An antibody Fv against holo-[acyl-carrier-protein] synthase

The starting design was an antibody Fv seated on a mostly helical patch of holo-[acyl-carrier-protein] synthase from Synergistales, with its heavy chain (HC) supplying most of the interface and its light chain (LC) the rest. All structures and binding effects described here were predicted by computer, and none was measured in a laboratory.

Target sequence: MVLGIGVDLCDIARMRNAVARDGFAARVFSDGEIKYAEGKSDSAAHYAAAFAAKEALAKAGGWGLGSMGLDSCEVVRTERGPRFDFSEKFRLRLDSEGIKNVFLSISHESGMAVAMVVLEG

Starting design: VH: QVQLVQSGAEVKKPGSSVKVSCKASGGNFEDYEISWVRQAPGQGLEYLGYILIKFDKINYNEKFKGRVTITADKSTSTAYMELSSLRSEDTAVYYCARTDVFGPDDDNFLDVWGQGTMVTVSS VL: DVVMTQSPLSLPVTLGQPASISCRSSQSLLNYFGDSLLNWFQQRPGQSPRRLIYKASNRDSGVPDRFSGSGSGTDFTLKISRVEAEDVGVYYCMQNLYYPLTFGQGTKLEIK

Here is the predicted structure of the unmutated complex.
Amino acid sequence: MVLGIGVDLCDIARMRNAVARDGFAARVFSDGEIKYAEGKSDSAAHYAAAFAAKEALAKAGGWGLGSMGLDSCEVVRTERGPRFDFSEKFRLRLDSEGIKNVFLSISHESGMAVAMVVLEG
Amino acid sequence: QVQLVQSGAEVKKPGSSVKVSCKASGGNFEDYEISWVRQAPGQGLEYLGYILIKFDKINYNEKFKGRVTITADKSTSTAYMELSSLRSEDTAVYYCARTDVFGPDDDNFLDVWGQGTMVTVSS
Amino acid sequence: DVVMTQSPLSLPVTLGQPASISCRSSQSLLNYFGDSLLNWFQQRPGQSPRRLIYKASNRDSGVPDRFSGSGSGTDFTLKISRVEAEDVGVYYCMQNLYYPLTFGQGTKLEIK
């Protein structure tokens, strides 16, 4: 049963401005997310995608980013595409709300990154 | 043009709390990092911490040992700083200042300041 | 925490003469791009601080060209080529490479 859906768009040029500031990326993204983005030719697009994914997750659960916490999840790449890796504390929160599976899809094109999250019970 | 307007002066007793507001206008509040700085009478500037509004990411200067709470309300474009367990040495002017993190400008770090809020702690 | 040390702490100056304020950081303020993340603020009596200089040497909009900043890494200087009456106040250096942000002690500029 679908328990929630979240979609978010993130402007790549605005994210490029933000991540150009010293210390910003380290305050917002995990080491793994930074390493992945910096390994790409357009790192800003991948930072924007990771942020859009975190926002989409918060929307899907009806949480705010502050309530969810940026460090509750990490966007990781797998053979089957992007997924979330959750902190233990946040996994417990998902369990308490009856959320069994979390699905993530990411795309970026024409200056925008988009992420969609589906929560399944 | 961006403005930060702070709440009015406060007189508080030791052991109580104070909550200072900082209302932004003339820009996109969600794009801001709001920093809090205080200045005791005749003294220098001391950093308290920040909030990155869009991310709801908060960081505190460890010196204040959990006495400071920084929050924001996006719907009113207002940031807040609350200082608890007040002592006489907390008597100071409290400032908010912004950085536009998503703006196109090269460097706008702490380029707009509030007018300051005098907090007096007396027994 | 990064310690910022200013000298002098009190600077009486004759109108029309130059003034110079030193700021020293306990750690290098150079970022990856070679910019020194050192700022200068002016606080006139009874007013909020106002940024004058960012990245060691860049004047903010509306700051008179008699103000200049120099230095790199750990040693920085703010110069006023000809002091005017409106320049009275306290000047602070501040670093924004490391959190918490830290300020120098301040230099009080007065007309003698």

Numbering is sequential along each chain, not an antibody scheme. HC L52, F55 and V101 gathered around target F24 in a hydrophobic cluster. HC D31 and E33 formed salt bridges with target R14 and R27, respectively. CDR-H3 hydrogen-bonded to target R21, while the LC met target D22 and R27. This design served as the current lead until a mutant outranked it.

The first mutant changed V to K at HC position 101 in CDR-H3, where valine touched target A18 and F24 and made a backbone hydrogen bond with R21. Predicted binding was reduced. No reliable pose emerged, but a charged amine probably suited this nonpolar spot poorly.

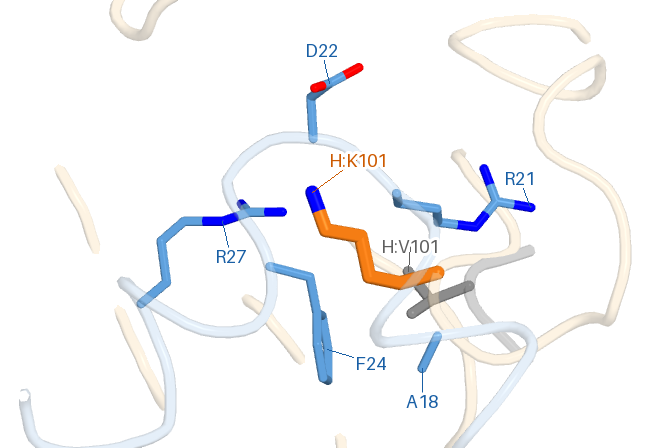
HC V101K overlaid on the earlier pose near target A18, R21, D22, F24 and R27, with the old side chain gray, the new one orange and target residues blue. The close-ups each come from a single predicted structure, whose polar contacts are dashed; the text counts only contacts that most of the models share.

In CDR-H2, F to M at HC position 55 replaced a ring nestled against target F24, V28 and F51. This mutant came out behind in the prediction and could not be placed with certainty. Methionine is also hydrophobic, which suggests that the ring's flat, rigid shape mattered.

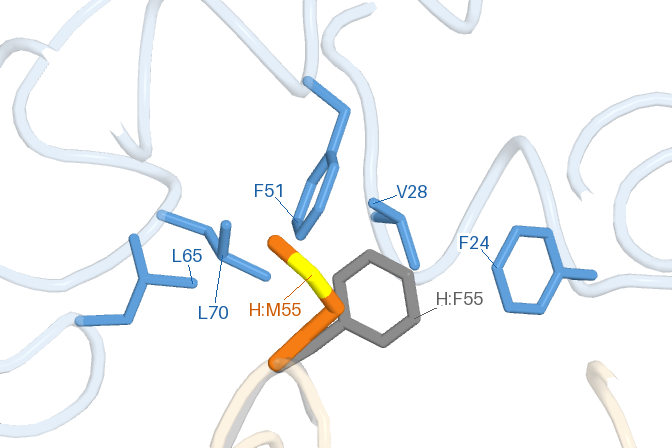
HC F55M overlaid on the earlier pose, with target F24, V28 and F51.

The same ring gave way to an acid with F to E at HC position 55. The predicted effect was negative. The binding geometry was uncertain, though burying a carboxylate among hydrophobic residues would likely be costly.

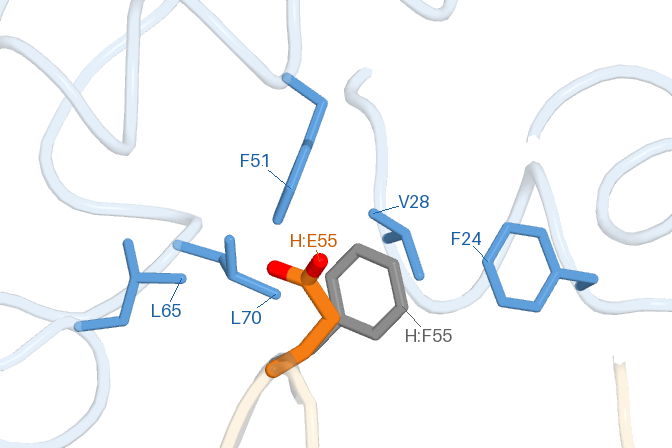
HC F55E superimposed on the earlier pose beside target F24, V28 and F51.

Next came F to E at HC position 102, where phenylalanine lay against target R14 and A18 and shared a backbone hydrogen bond with N17. The substitution was expected to reduce affinity, and it yielded no dependable pose. Any attraction to target R14 apparently could not replace the ring's broad surface.

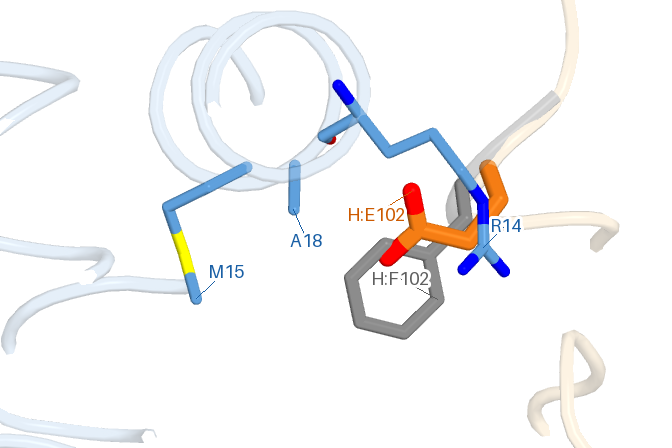
HC F102E overlaid on the earlier pose, with target R14, M15 and A18.

D to I at HC position 56 altered a CDR-H2 residue resting against target G66. The mutant fell behind in the prediction. Its placement was unresolved, but a branched, nonpolar side chain may have fitted poorly so near the target backbone.

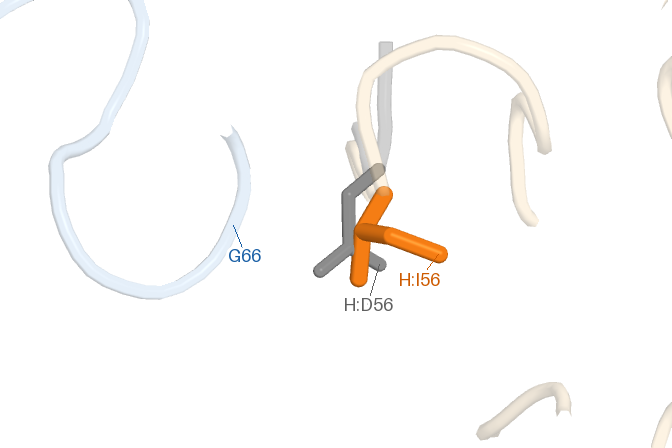
HC D56I superimposed on the earlier pose near target G66.

V to W at HC position 101 enlarged the side chain facing target A18 and F24. Predicted binding was reduced, with no trustworthy pose. Taken with the lysine result, this suggested a space suited to a compact nonpolar residue.

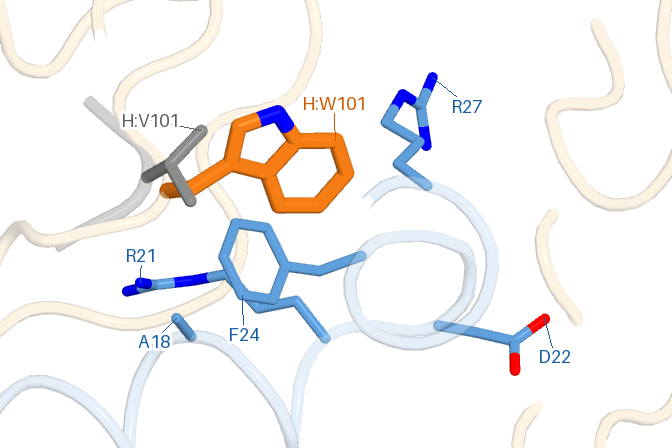
HC V101W with target A18, R21, D22, F24 and R27.

Still on the starting design, D to P at HC position 106 replaced a CDR-H3 residue that lacked any consistent target contact. The modelled interface improved greatly, and this mutant became the current lead. Proline settled against target A20 and R21, with a backbone hydrogen bond to the latter. Backbone hydrogen bonds also appeared between HC N108 and target R21 and between HC D56 and target G66, while LC L97 lost contact with target D22. Proline restricts backbone rotation, so it probably steadied the loop as well as adding contact surface.

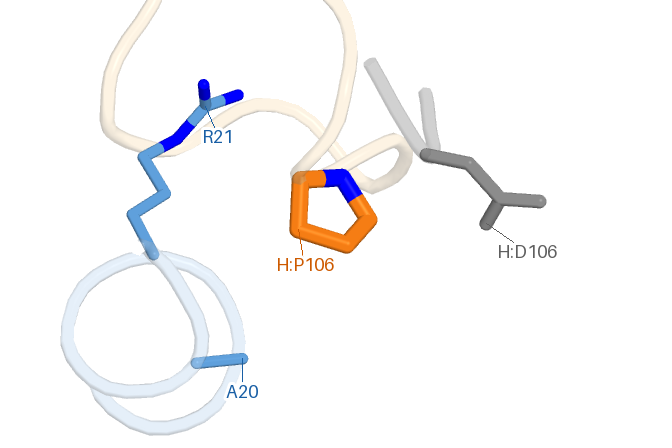
HC D106P with target A20 and R21.

On this new background, F to Q at HC position 102 exchanged the ring beside target R14 and A18 for a neutral amide. The predicted effect was strongly negative, and no clear pose was found. Since glutamate had also lost ground, the missing ring seemed a likelier cause than charge alone.

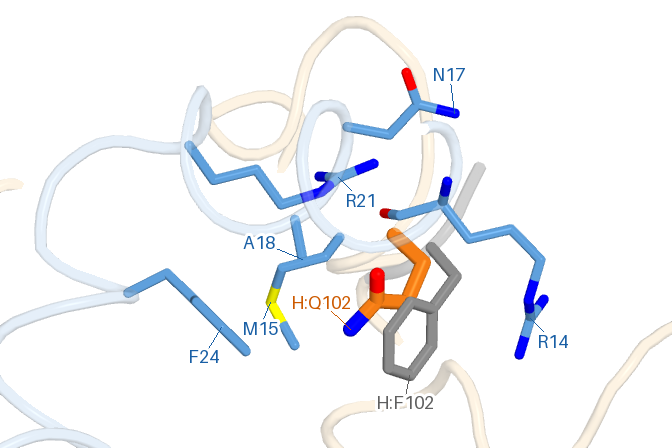
HC F102Q overlaid on the earlier pose near target R14, N17 and A18.

K to D at HC position 54 reversed the charge of a CDR-H2 residue that touched target F51 and sat near the similarly positive target R14. The mutant came out far behind in the prediction, without a reliable placement. Short aspartate may have forfeited the F51 contact or been repelled by nearby target E55. An apparent charge conflict has to be weighed against everything else around a residue.

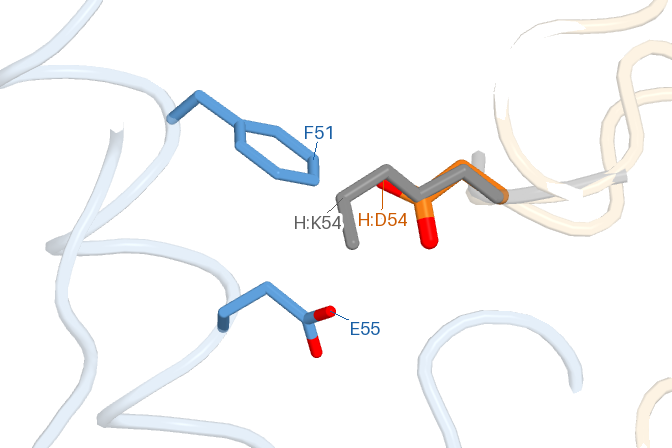
HC K54D superimposed on the earlier pose, with target F51 and E55.

One mutant combined D to G at HC position 56 with F to N at LC position 33 in CDR-L1. The aspartate had touched target G66 and hydrogen-bonded to its backbone, whereas the phenylalanine had no regular partner on the target. Predicted binding was improved, and both substitutions entered the current lead. Glycine only grazed target G66, and asparagine made no lasting contact. Glycine may have eased a close approach that isoleucine could not, but neither substitution was tested alone, so neither can take the credit.

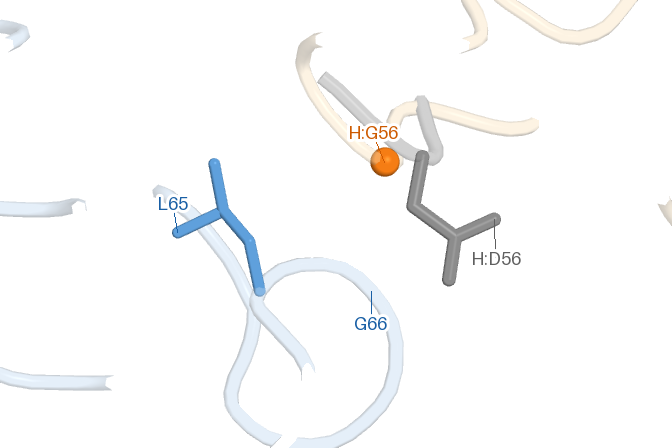
HC D56G with target L65 and G66.

L to F at HC position 110 changed a CDR-H3 residue with no persistent hold on the target. The modelled interface deteriorated sharply. Phenylalanine did not engage the target either, yet HC P106 lost its contact with target A20. The larger ring may have shifted the loop from within the antibody.

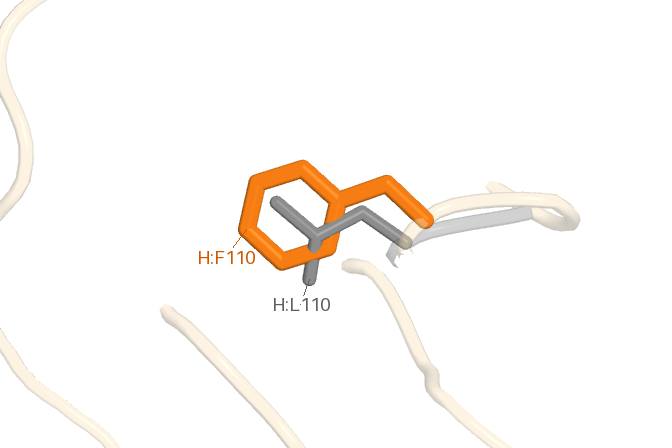
HC L110F, with no target residue close enough to draw.

P to R at HC position 106 replaced the proline lying against target A20 and R21. This was expected to reduce affinity substantially. Arginine kept the A20 contact and made a backbone hydrogen bond with R21, but no longer nestled against it. HC Y50 gained a hydrogen bond to target R27, and HC N108 traded its backbone hydrogen bond to R21 for a side-chain one. These bonds apparently could not make up for proline's fit and rigidity.

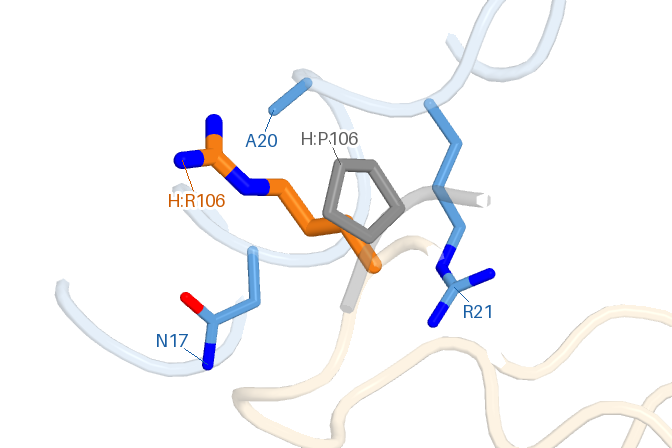
HC P106R with target N17, A20 and R21.

In CDR-L1, Y to K at LC position 32 replaced a tyrosine that made no sustained target contact. The mutant came out ahead in the prediction and became the current lead. Lysine found no direct partner either, although HC V101 now leaned against target R21. Longer-range attraction to target D22 was plausible, but the contacts did not establish a cause.

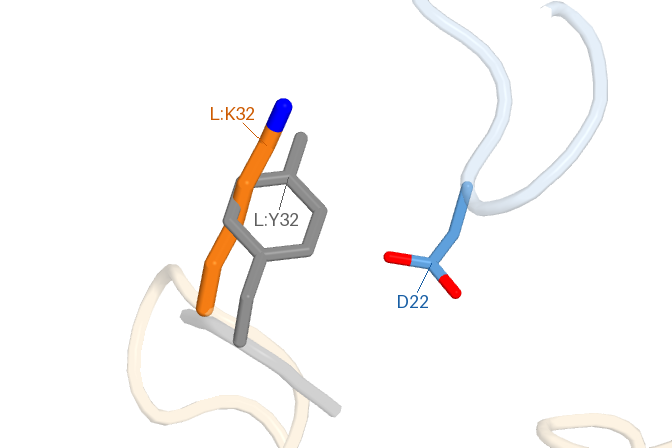
LC Y32K with target D22.

K to W at HC position 54 was paired with P to L at HC position 104. The lysine had touched target F51 near R14, and the proline had just brushed target N17. The predicted effect was negative. Tryptophan kept the F51 contact and removed the like-charge pairing, leucine still skimmed N17, and HC V101 stopped leaning against target R21. The setback could not be assigned to either substitution alone.

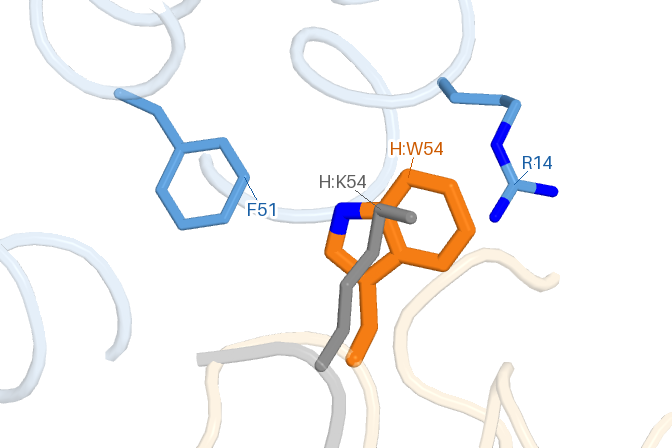
HC K54W with target R14 and F51.

P to V at HC position 104 changed only the proline at the fringe of target N17. Predicted binding was essentially unchanged, so the current lead stayed. Valine made similarly faint contact, suggesting a tolerant position. HC V101 again eased away from target R21, so that loss alone probably did not explain the preceding result.

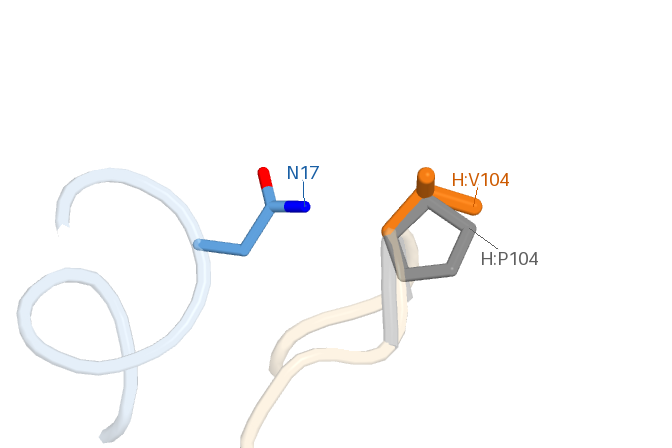
HC P104V with target N17.

N to Q at HC position 108 lengthened a residue joined to target R21 by a backbone hydrogen bond. The mutant came out about level in the prediction and was not carried forward. Glutamine preserved that bond, which may explain the tolerance, and HC Y50 gained a hydrogen bond to target R27 without evident benefit.

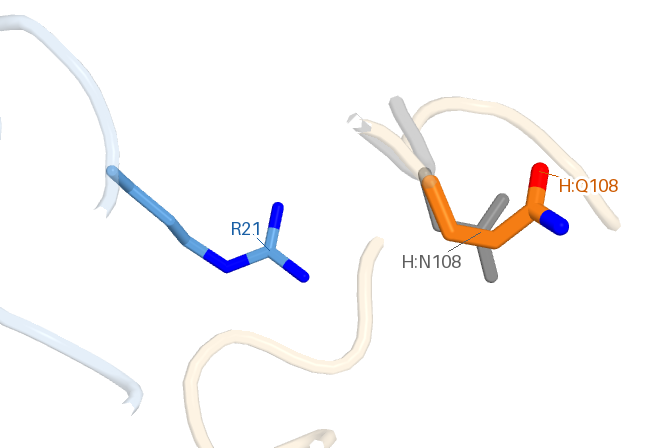
HC N108Q with target R21.

The best design of the series carried HC D56G and D106P with LC Y32K and F33N. It came out far ahead of the start in the prediction, and its interface was modelled with confidence.

Final design: VH: QVQLVQSGAEVKKPGSSVKVSCKASGGNFEDYEISWVRQAPGQGLEYLGYILIKFGKINYNEKFKGRVTITADKSTSTAYMELSSLRSEDTAVYYCARTDVFGPDPDNFLDVWGQGTMVTVSS VL: DVVMTQSPLSLPVTLGQPASISCRSSQSLLNKNGDSLLNWFQQRPGQSPRRLIYKASNRDSGVPDRFSGSGSGTDFTLKISRVEAEDVGVYYCMQNLYYPLTFGQGTKLEIK

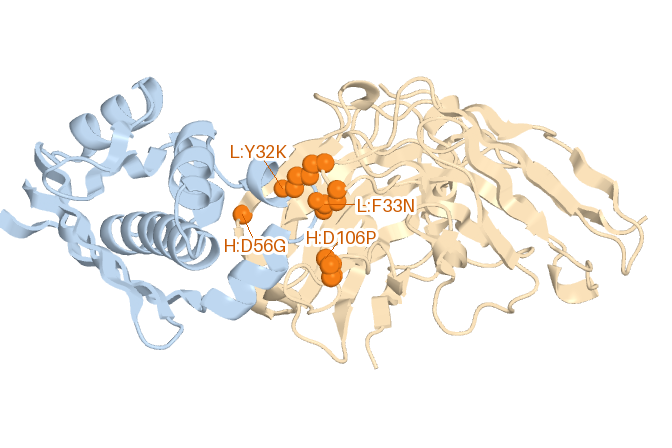
The whole final complex, with the target pale blue, the binder pale orange and side chains that differ from the start as orange spheres.

Against this target, the predictions favor aromatic rings at HC 55, facing target M15, F24, V28 and F51, and at HC 102, facing target R14 and A18. They favor compact valine at HC 101 and proline at HC 106, in a loop that holds target R21 through backbone hydrogen bonds. Around this core, the model keeps acidic HC D31 and E33 paired with target R14 and R27, and LC N31 and Y99 hydrogen-bonded to target D22 and R27, although those positions were never varied.

Lysine is preferred at HC 54 and LC 32, and glycine at HC 56 is supported only together with asparagine at LC 33. Valine at HC 104 and glutamine at HC 108 appear tolerated. The predictions argue against removing either aromatic ring or the HC 106 proline, placing long or bulky residues at HC 101, and introducing aspartate at HC 54, isoleucine at HC 56 or phenylalanine at HC 110.